User: The target here is heme oxygenase from Sphingomonadales, possibly one domain of it: MTHQITARGALRAATHEQHDRVDRLYSQIRLDDRDDYGAFLGAQAAAHIPVEQALVEAGVGAIVPDWDIRQRGDLVRADLAVLGLPVPDPAGPIVFSDEAAVLGGLYVLEGSRLGGTMLRRLVPADFPTRFLGGVDSAAWRSLLQMLDVRLDTGLKRSLAVAAARNVFALFETSGQRIVETGHLG
The binder is an 89-residue minibinder, and this is its starting sequence: MSEERKENGELANELAKEIDLEKVFKKAGLSFDELFEETKKANFEKLAEEIGEEEVKKRYGENPLRGNQFFLADVVDEWLEYVDELEKQ

Structure prediction before any mutation:
């Protein structure tokens, strides 16, 4: 690896534009407003759940030993139920065809968990926040180590980047739904 | 093991996950509240570089931390890298 020290660094650099587009859509959301928060969770669910399901279909449980503790699909479903909201239609289809793609997709979902810990502090205490719960810093560090060990060629890193970009695209699609409906001010 | 005891164990595990990040930062001598305020400042600066300070205040007011979870992920990751470096000393 001649210019990039870590797989996480390569992924972060290569997905910067997608990441910024998603953040600009979601930065319009007031997490202390119940309607806005409901829309936020809906948009998260519309992307997170189909990605998580596609990871399972690609065999993530055999690739990532601690997969069971990383799943949040049931948590976002529970939070929506407390708000009296349905789980929205998926933002789109997604498939992971290899181990590198699985790891790229997981990187995005675990990154969203990391950011969620900061978002939770903006959410009123009486809103449901199972989805934005805690982060397991050991699990995050373990993922970063796994990325470095397994994404050890340029091809594998390119496959992981492509998968990560596809996941960001689903978050972008679900975020755009909120903007297009005029739900956010 | 009774169902009541199993339920209590599951609750304790969820609570441990919820406070883990605060414990990690506190052990390194960092205040989570200070990190949160530093993150607000970093987010404002990032937005201001793109659209200017007046536009940031116009669109986001005084609290620029909204649903921008991936920027926040980068911030937390950078702080965790800093903690890792401190622990090597």
């Amino acid at each position: 690896m001649t210019h990039q020290i870590t797989a996480r660094g390569a992924l972060r650099a290569a997905t910067h534009e997608q990441h910024d587009r998603v953040d600009r859509l979601y930065s319009q959301i007031r997490l202390d407003d119940r309607d806005d928060y409901g829309a936020f969770l809906g948009a998260q669910a519309a992307a997170h759940i189909p990605v998580e399901q596609a990871l399972v279909e690609a065999g993530v449980g055999a690739i990532v030993p601690d997969w069971d503790i990383r799943q949040r699909g049931d948590l976002v479903r529970a939070d929506l139920a407390v708000l009296g909201l349905p789980v929205p239609d998926p933002a789109g289809p997604i498939v992971f065809s290899d181990e590198a793609a699985v790891l790229g997709g997981l990187y995005v979902l675990e990154g969203s968990r990391l950011g969620g810990t900061m978002l939770r502090r903006l959410v009123p205490a009486d809103f449901p926040t199972r989805f934005l719960g805690g982060v397991d810093s050991a699990a995050w560090r373990s993922l970063l180590q796994m990325l470095d060990v397994r994404l050890d060629t340029g091809l594998k890193r390119s496959l992981a980047v492509a998968a990560a970009r596809n996941v960001f695209a689903l978050f972008e699609t679900s975020g755009q739904r909120i903007v297009e409906t005029g739900h956010l001010g | 093991m009774s169902e009541e005891r199993k339920e209590n164990g599951e609750l304790a595990n969820e609570l441990a996950k919820e406070i883990d990040l605060e414990k990690v930062f506190k052990k390194a001598g960092l205040s989570f509240d200070e990190l949160f305020e530093e993150t607000k400042k970093a987010n404002f600066e990032k937005l201001a570089e793109e659209i200017g300070e007046e536009e940031v205040k116009k669109r986001y007011g005084e609290n620029p931390l909204r649903g921008n979870q991936f920027f926040l992920a980068d911030v937390v990751d950078e702080w965790l890298e800093y903690v890792d470096e401190l622990e090597k000393q």
Which part of the target does it sit on?

Model: A mostly helical face that mixes grease with positive charge. The target offers hydrophobic residues such as Val22, Val108, Leu114, Met118, Leu119, Phe168 and Phe171, ringed by Arg8, Arg12, Arg121 and Arg141. The binder's last helix lies along it. There the binder's Phe70 sits among His19, Val22, Val108, Ser112, Phe168 and Phe171, while its Asp77 pairs with Arg8 and Arg12. The binder's third helix adds Phe32 and Phe36 against Met118 and Arg121, and a loop around residues 66 to 69 reaches Ser27 and Asp23. Structures and effects alike are computed from models of the interface; nothing has been measured at the bench.

User: The first trial joins four mutations: R5K + R66G + N68A + L72W. Arg5 has no steady contact. In the loop, Arg66 lies on the target's Ser27, Ile29 and Arg30, and Asn68 on Asp23. Leu72, in the last helix, packs against Gly115, Met118 and Leu119. After R5K + R66G + N68A + L72W, does the binder bind the target more or less avidly?

Model: More avidly, by prediction, so all four are carried forward and this becomes the template. Gly66 now only grazes its neighbours, Ala68 still rests on Asp23, and Trp72 covers Gly115 and Met118. The larger aromatic surface of Trp may help, but the four came together and none can be credited alone.

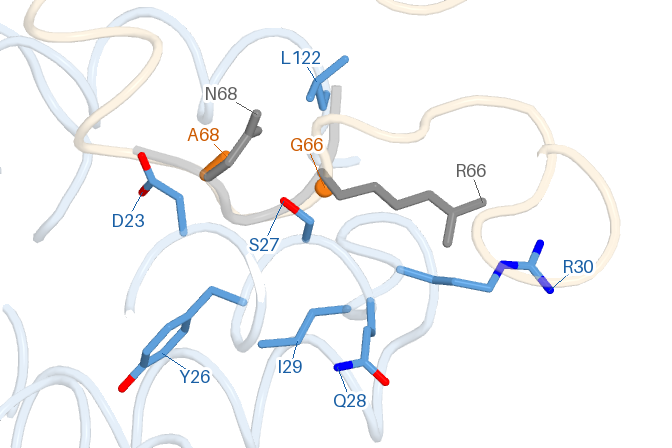
Close-up of R66G and N68A, with the old side chains in gray, the new in orange and target residues including Asp23, Ser27 and Ile29 in blue. Only one of the repeated predictions is pictured each time, with dashes for its possible hydrogen bonds; the text follows the consensus of the predictions, so the two can differ.

User: Next is E14Y, in the first helix. Glu14 only skims the target's Leu75, Arg130 and Gly134. Does E14Y improve complementarity at the interface with the target?

Model: No, predicted binding is about unchanged, and the template stays as it was. Tyr14 does settle against Leu75, as its aromatic ring might be expected to. Elsewhere, though, the binder's Asp74 loses its hydrogen bond to His19, which may offset that small gain.

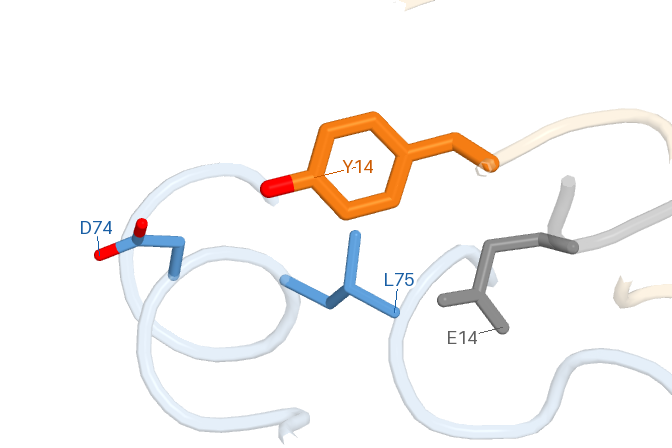
Close-up of E14Y near the target's Asp74 and Leu75, with the old binder laid onto the new pose.

User: Now A73N, in the middle of the last helix, where the small Ala73 rests on the target's Gly111. Suppose A73N were present. Would this binder become a poorer binder of the target?

Model: Yes, a poorer one is predicted, and Ala73 is kept. Asn73 touches Gly111 and Leu114, so it gains contact. It is likely a matter of polarity: an amide beside Leu114 gets little in return. The binder's Gln69 and Asp74 also lose hydrogen bonds, to Ser112 and His19.

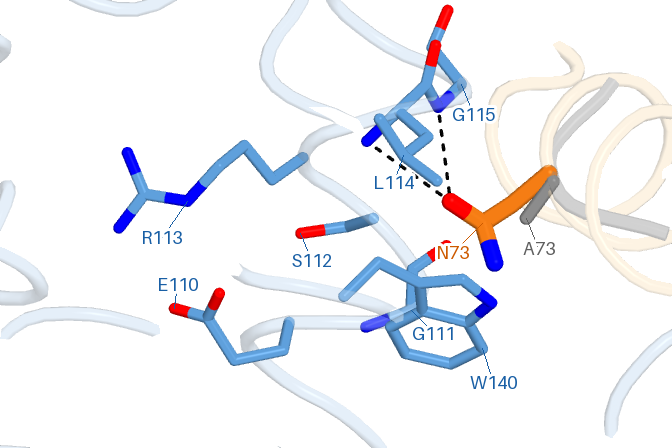
Close-up of A73N with the target's Gly111, Leu114 and Trp140 among the residues drawn.

User: The following trial is D20R + G67Y + F71K + D77Q. Asp20 hydrogen-bonds to the target's Ser137 but lies near Asp136. Gly67 shares a backbone hydrogen bond with Tyr26, and Phe71 makes one to Asp23 through its own backbone. Asp77 forms salt bridges with Arg8 and Arg12 and a hydrogen bond to Trp140. After these mutations, does the binder bind more or less avidly?

Model: Less avidly, the models suggest, so none is adopted. Arg20 ends up near Arg141 and Lys71 near Arg12, like charges in both cases. Gln77 keeps its hydrogen bond to Trp140 but has no charge to pair with the arginines, and Tyr67 makes only slight contact. Adding positive charge and removing negative charge beside arginines probably hurts, though the trial cannot say which mutation costs most.

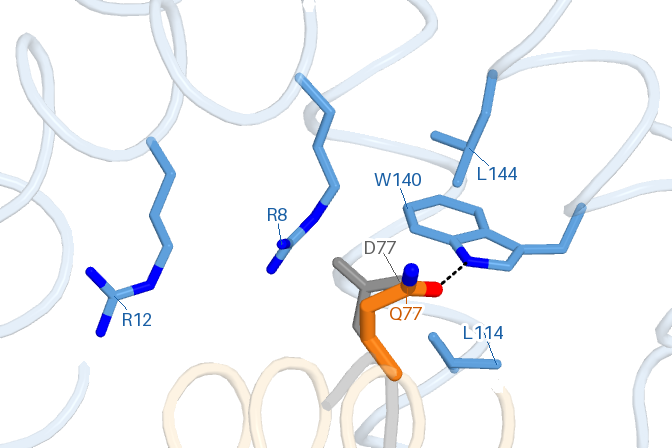
Close-up of D77Q with the target's Arg8, Arg12 and Trp140 among the residues drawn.

User: Another group: F36K + F71R + A73V + L80F. Phe36 packs on the target's Met118, Arg121 and Leu122. Phe71 has its backbone hydrogen bond to Asp23, Ala73 sits on Gly111, and Leu80 lightly touches Trp140 and Arg141. Does this group improve complementarity at the interface?

Model: No, binding is predicted to worsen by a wide margin, and the template is untouched. The binder shifts on the target. Lys36 keeps only Leu122, Val73 reaches Gly111 and Trp140, and Phe80 packs on Leu114, Val135 and Ser137. Asp20 loses its hydrogen bonds to Ser137. Putting a charged Lys where Phe36 met Met118 is a plausible part of the cost, but the four are not separated.

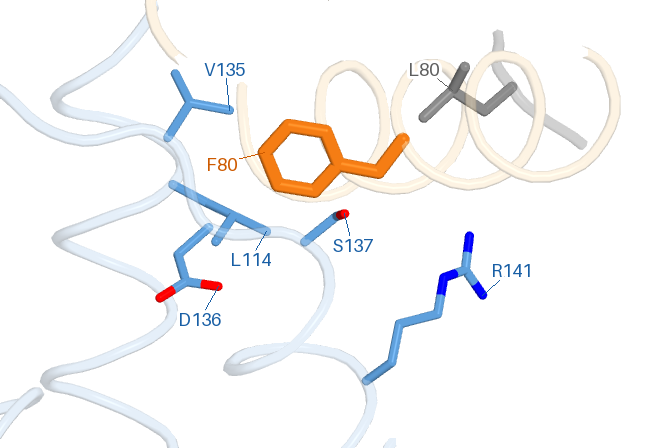
Close-up of L80F with the target's Leu114, Val135 and Ser137 among the residues drawn, and the old binder laid onto the new pose.

User: Next, A68N, which puts the starting residue back at a loop position where the template's Ala68 rests on the target's Asp23. Suppose A68N were present. Would this become a poorer binder?

Model: Yes, a poorer one by prediction, so Ala68 remains. That is surprising, because Asn68 touches both Asp23 and Ser27, and its side chain hydrogen-bonds to the backbone of Ser27. Losses appear elsewhere: the binder's Asn63 leaves Leu122, and Asp74 loses its hydrogen bond to His19. Perhaps the new polar contact does not repay them.

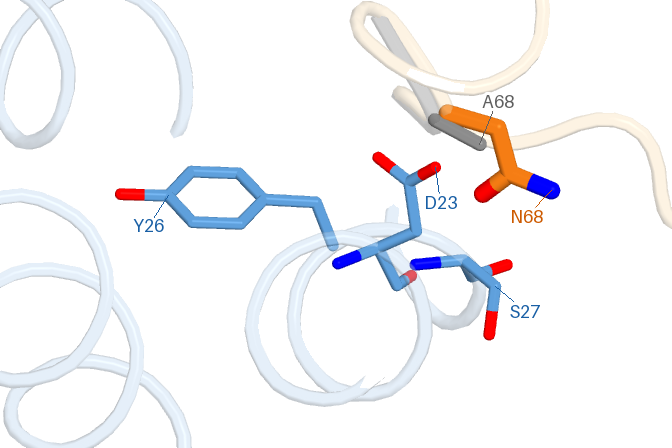
Close-up of A68N with the target's Asp23, Tyr26 and Ser27.

User: Now K17A + F36W + F71M + L80F. Lys17 packs on the target's Gly134 but sits near Arg113. Phe36, Phe71 and Leu80 have the contacts already described. Does the binder now bind more or less avidly?

Model: Much less avidly, according to the models, and nothing is carried forward. Yet Ala17 still meets Gly134, Trp36 still covers Met118, Arg121 and Leu122, and Met71 keeps the backbone hydrogen bond to Asp23. Phe80 even packs on Ser137, Trp140 and Arg141. The contacts do not explain so large a drop, and no single mutation can be blamed.

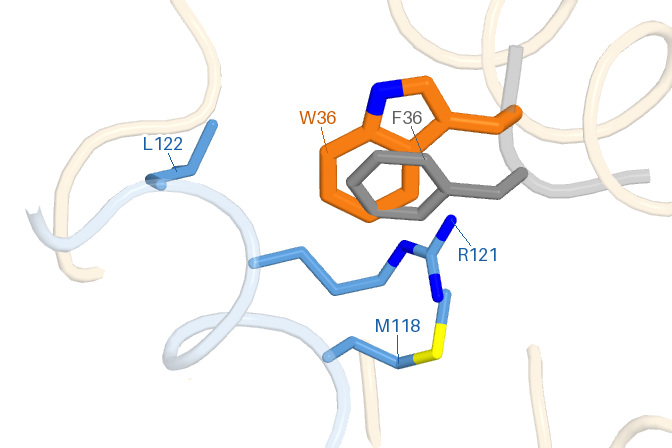
Close-up of F36W with the target's Met118, Arg121 and Leu122.

User: Next comes G66D, in the loop. Gly66 lightly brushes several target residues, among them Tyr26, Ser27 and Leu122. Does G66D improve complementarity at the interface?

Model: No, binding is expected to worsen, and Gly66 stays. Residue 66 gains a backbone hydrogen bond with Ser27, but neighbouring Gly67 loses its own with Tyr26, and Asn63 no longer packs on Leu122. One likely reading is that the loop pays for a bulkier, charged residue with contacts on either side.

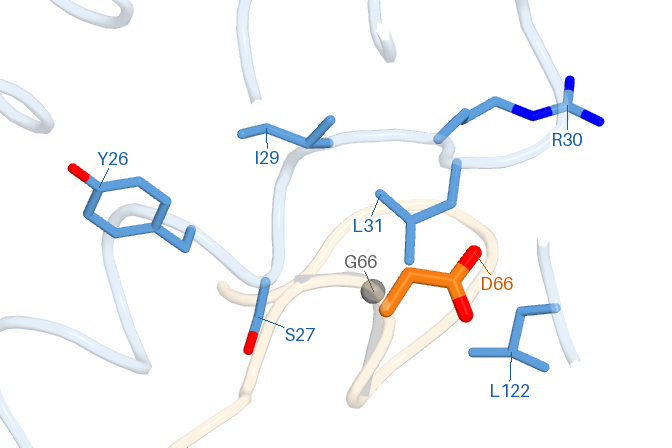
Close-up of G66D with the target's Tyr26, Ser27 and Leu122 among the residues drawn.

User: What about A68D, at the loop position beside the target's Asp23? Would it make this a poorer binder of the target?

Model: No, about as good as before, by prediction, so the template does not change. Asp68 touches Asp23 and Ser27 and hydrogen-bonds to Ser27. It also brings a negative charge close to Asp23's, and that repulsion may cancel the gain.

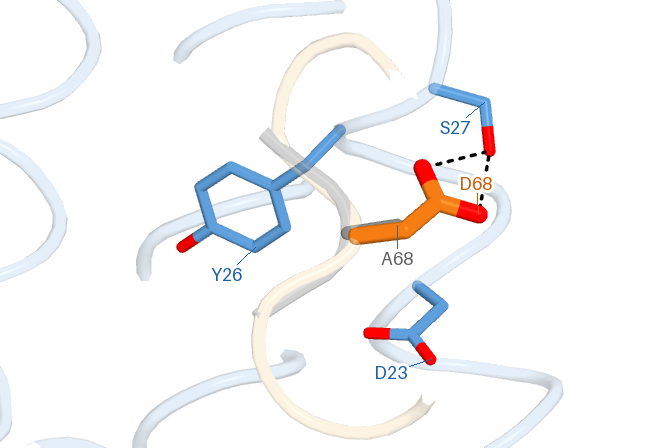
Close-up of A68D with the target's Asp23, Tyr26 and Ser27.

User: The next trial is F32I + L65F + G66F + V76I. Phe32 packs on the target's Met118 and Arg121, and Val76 on Leu114 and Met118. Leu65 and Gly66 make only light contact. After these mutations, does the binder bind more or less avidly?

Model: Less avidly, it is predicted, and all four are dropped. Ile32 and Ile76 keep their predecessors' partners, while Phe65 and Phe66 add no firm contact. Again Gly67 loses its hydrogen bond with Tyr26 and Asn63 its packing on Leu122. The bulk added to the loop may be responsible, but the trial does not isolate it.

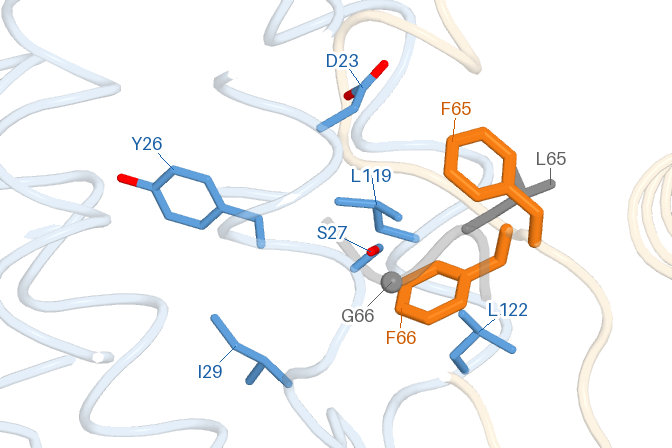
Close-up of G66F and L65F with the target's Ser27, Leu119 and Leu122 among the residues drawn, and the old binder laid onto the new pose.

User: Next, L80P, inside the last helix, where Leu80 lightly touches the target's Trp140 and Arg141. Does L80P improve complementarity at the interface?

Model: No, predicted binding worsens, and Leu80 is retained. Pro80 has no steady contact, the whole binder shifts, and Asp20 loses its hydrogen bonds to Ser137. Proline fits poorly within a helix, so the harm probably comes through the helix that carries so much of the interface.

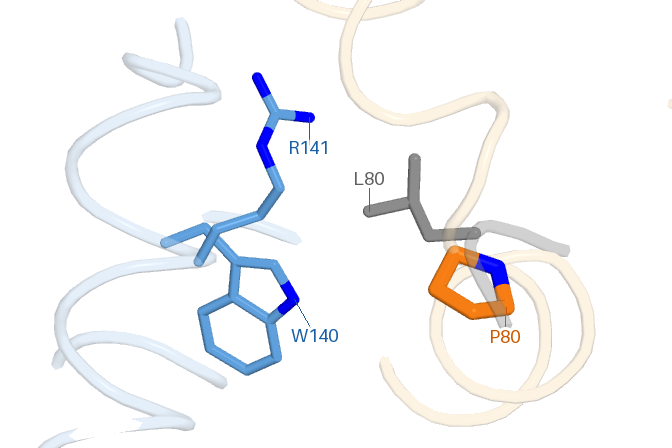
Close-up of L80P with the target's Trp140 and Arg141.

User: Now F71Q on its own. Phe71's only listed contact is its backbone hydrogen bond to the target's Asp23. Suppose F71Q were present. Would this become a poorer binder?

Model: Yes, a poorer one, the models indicate, so Phe71 stays. Gln71 keeps that backbone bond and adds one to His19, while Trp72 and Ala73 gain packing on Leu119 and Leu114. The contacts therefore do not account for the loss.

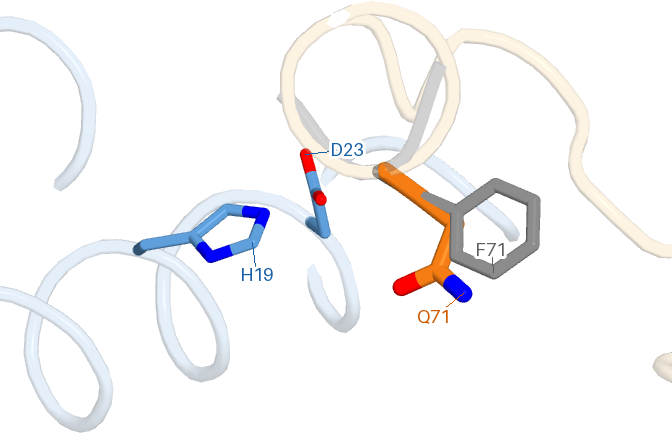
Close-up of F71Q with the target's His19 and Asp23.

User: D84Q is next, toward the end of the last helix, where Asp84 forms a salt bridge with the target's Arg141. Does the binder bind more or less avidly after D84Q?

Model: Apparently neither; predicted binding is about the same, and Asp84 is kept. Gln84 lacks the charge and only grazes Arg141. The backbone of Leu80 now hydrogen-bonds to Arg141, which may make up for the lost salt bridge.

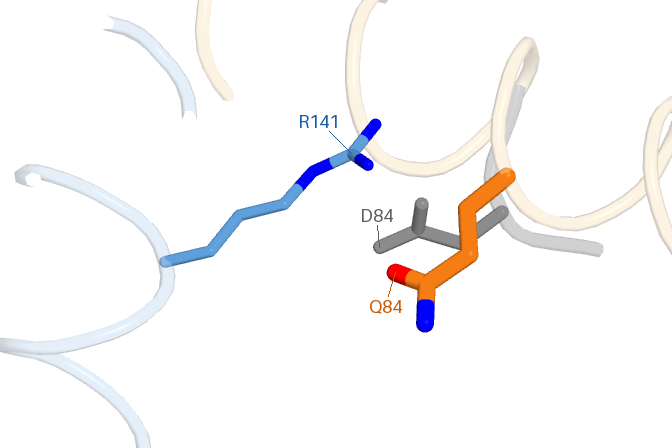
Close-up of D84Q with the target's Arg141.

User: Then E7G, in the first helix, where Glu7 has no steady contact with the target. Does E7G improve complementarity at the interface?

Model: No, binding is predicted to stay about the same, and the template keeps Glu7. Gly7 has no steady contact either, which fits the lack of effect.

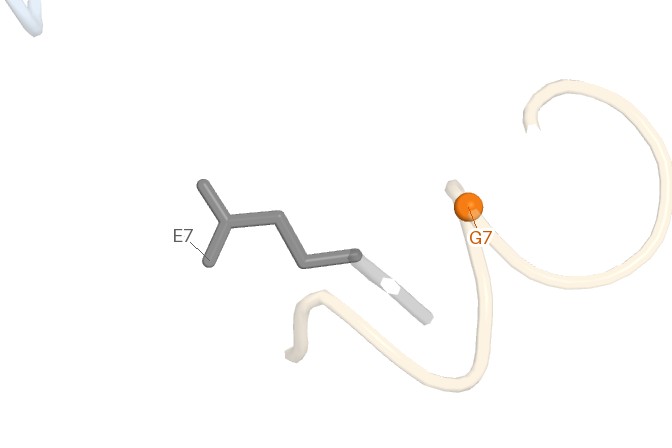
Close-up of E7G, where no target residue is close enough to be drawn.

User: Back to position 73 with A73F. Ala73 still rests on the target's Gly111. Suppose A73F were present. Would this become a poorer binder of the target?

Model: No, a better one, and by a large predicted margin. A73F is carried forward and the template now has Phe73. The new ring packs on Tyr107, Gly111, Leu114 and Trp140, a largely aromatic and greasy set that plausibly welcomes it. The binder's Asn13 also gains a hydrogen bond to Ser27 and its Lys17 a salt bridge with the target's Asp20. The binder's own Asp20 loses its hydrogen bonds to Ser137, so those are evidently not essential in the models.

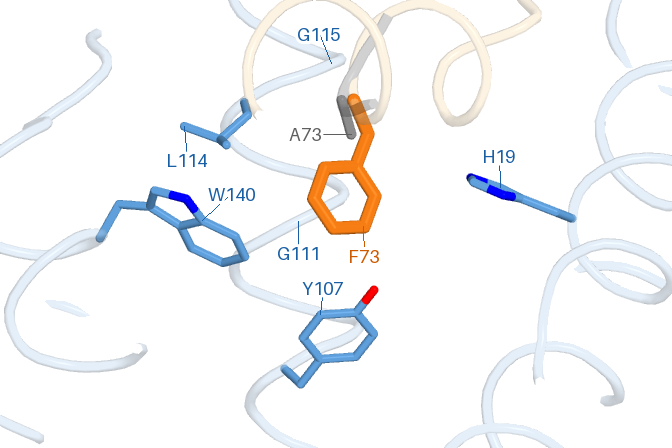
Close-up of A73F with the target's Tyr107, Gly111, Leu114 and Trp140 among the residues drawn.

User: On that new template, consider F71H + D74S + D77I + D84Q. Phe71 has its backbone bond to the target's Asp23, and Asp74 hydrogen-bonds to His19. Asp77 pairs with Arg8 and Arg12 and hydrogen-bonds to Trp140, and Asp84 pairs with Arg141. Does the binder bind more or less avidly?

Model: Far less avidly, by prediction, and the template stands. His71 keeps the backbone bond, but Ser74 barely meets His19, Ile77 retains only Trp140, and Gln84 has no steady contact. The binder's Glu78 also loses its salt bridge with Arg12. Stripping three acids from a helix that faces arginines is the likely reason, though their shares cannot be separated.

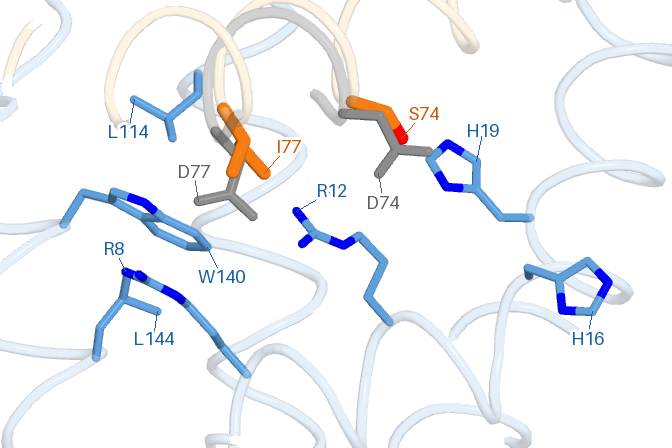
Close-up of D77I and D74S with the target's Arg8, Arg12, His19 and Trp140 among the residues drawn.

User: That was the last trial. Which design comes out best?

Model: The template with Phe73, which differs from the start by R5K, R66G, N68A, L72W and A73F. It is predicted to bind far better than the starting design, though whether it really binds is unknown. Its sequence is: MSEEKKENGELANELAKEIDLEKVFKKAGLSFDELFEETKKANFEKLAEEIGEEEVKKRYGENPLGGAQFFWFDVVDEWLEYVDELEKQ

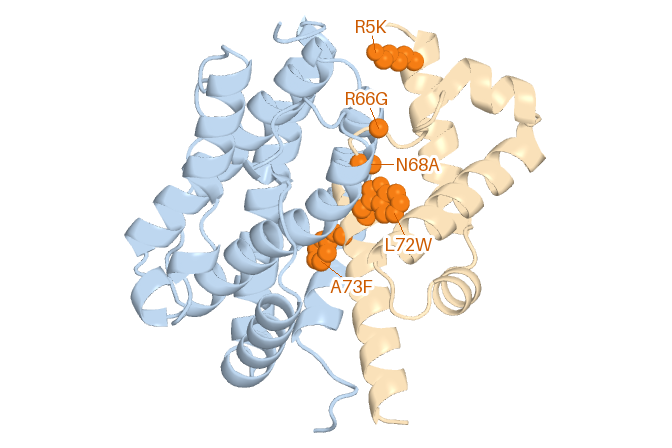
The whole final complex, with the target in pale blue, the binder in pale orange and the side chains that differ from the start as orange spheres.

User: So what does this target want from a binder?

Model: The predictions favor a last helix that is greasy on one side and acidic where it meets arginines. Phe70, never varied, fills the space around His19, Val108 and Phe168. Trp72 and Val76 cover Met118, and Phe73 reaches Tyr107, Leu114 and Trp140. Position 73 gives the clearest lesson: a large aromatic is strongly favored over Ala, and polar Asn is disfavored. Val appeared there only within a losing group.

Asp74, Asp77, Glu78 and Glu81 face His19, Arg8 and Arg12, and acids look worth keeping there. Replacing Asp77 lost ground both times, but always alongside other mutations. Asp84 looks more tolerant, since Gln alone changed little.

On the third helix, Phe32 and Phe36 supply hydrophobic cover for Met118. Groups that altered them did worse, without proving either one decisive. In the loop, small residues are the safer choice: Gly at 66, where Asp alone hurt, and Ala at 68, where Asn hurt and Asp made little difference.

The models advise against proline at 80, and against replacing Phe71. Gln there did worse alone and every other substitute sat in a losing group, for reasons the contacts do not show. More contacts did not always mean a better prediction; what counted was whether the new side chain suited its neighbours and left the rest of the interface in place.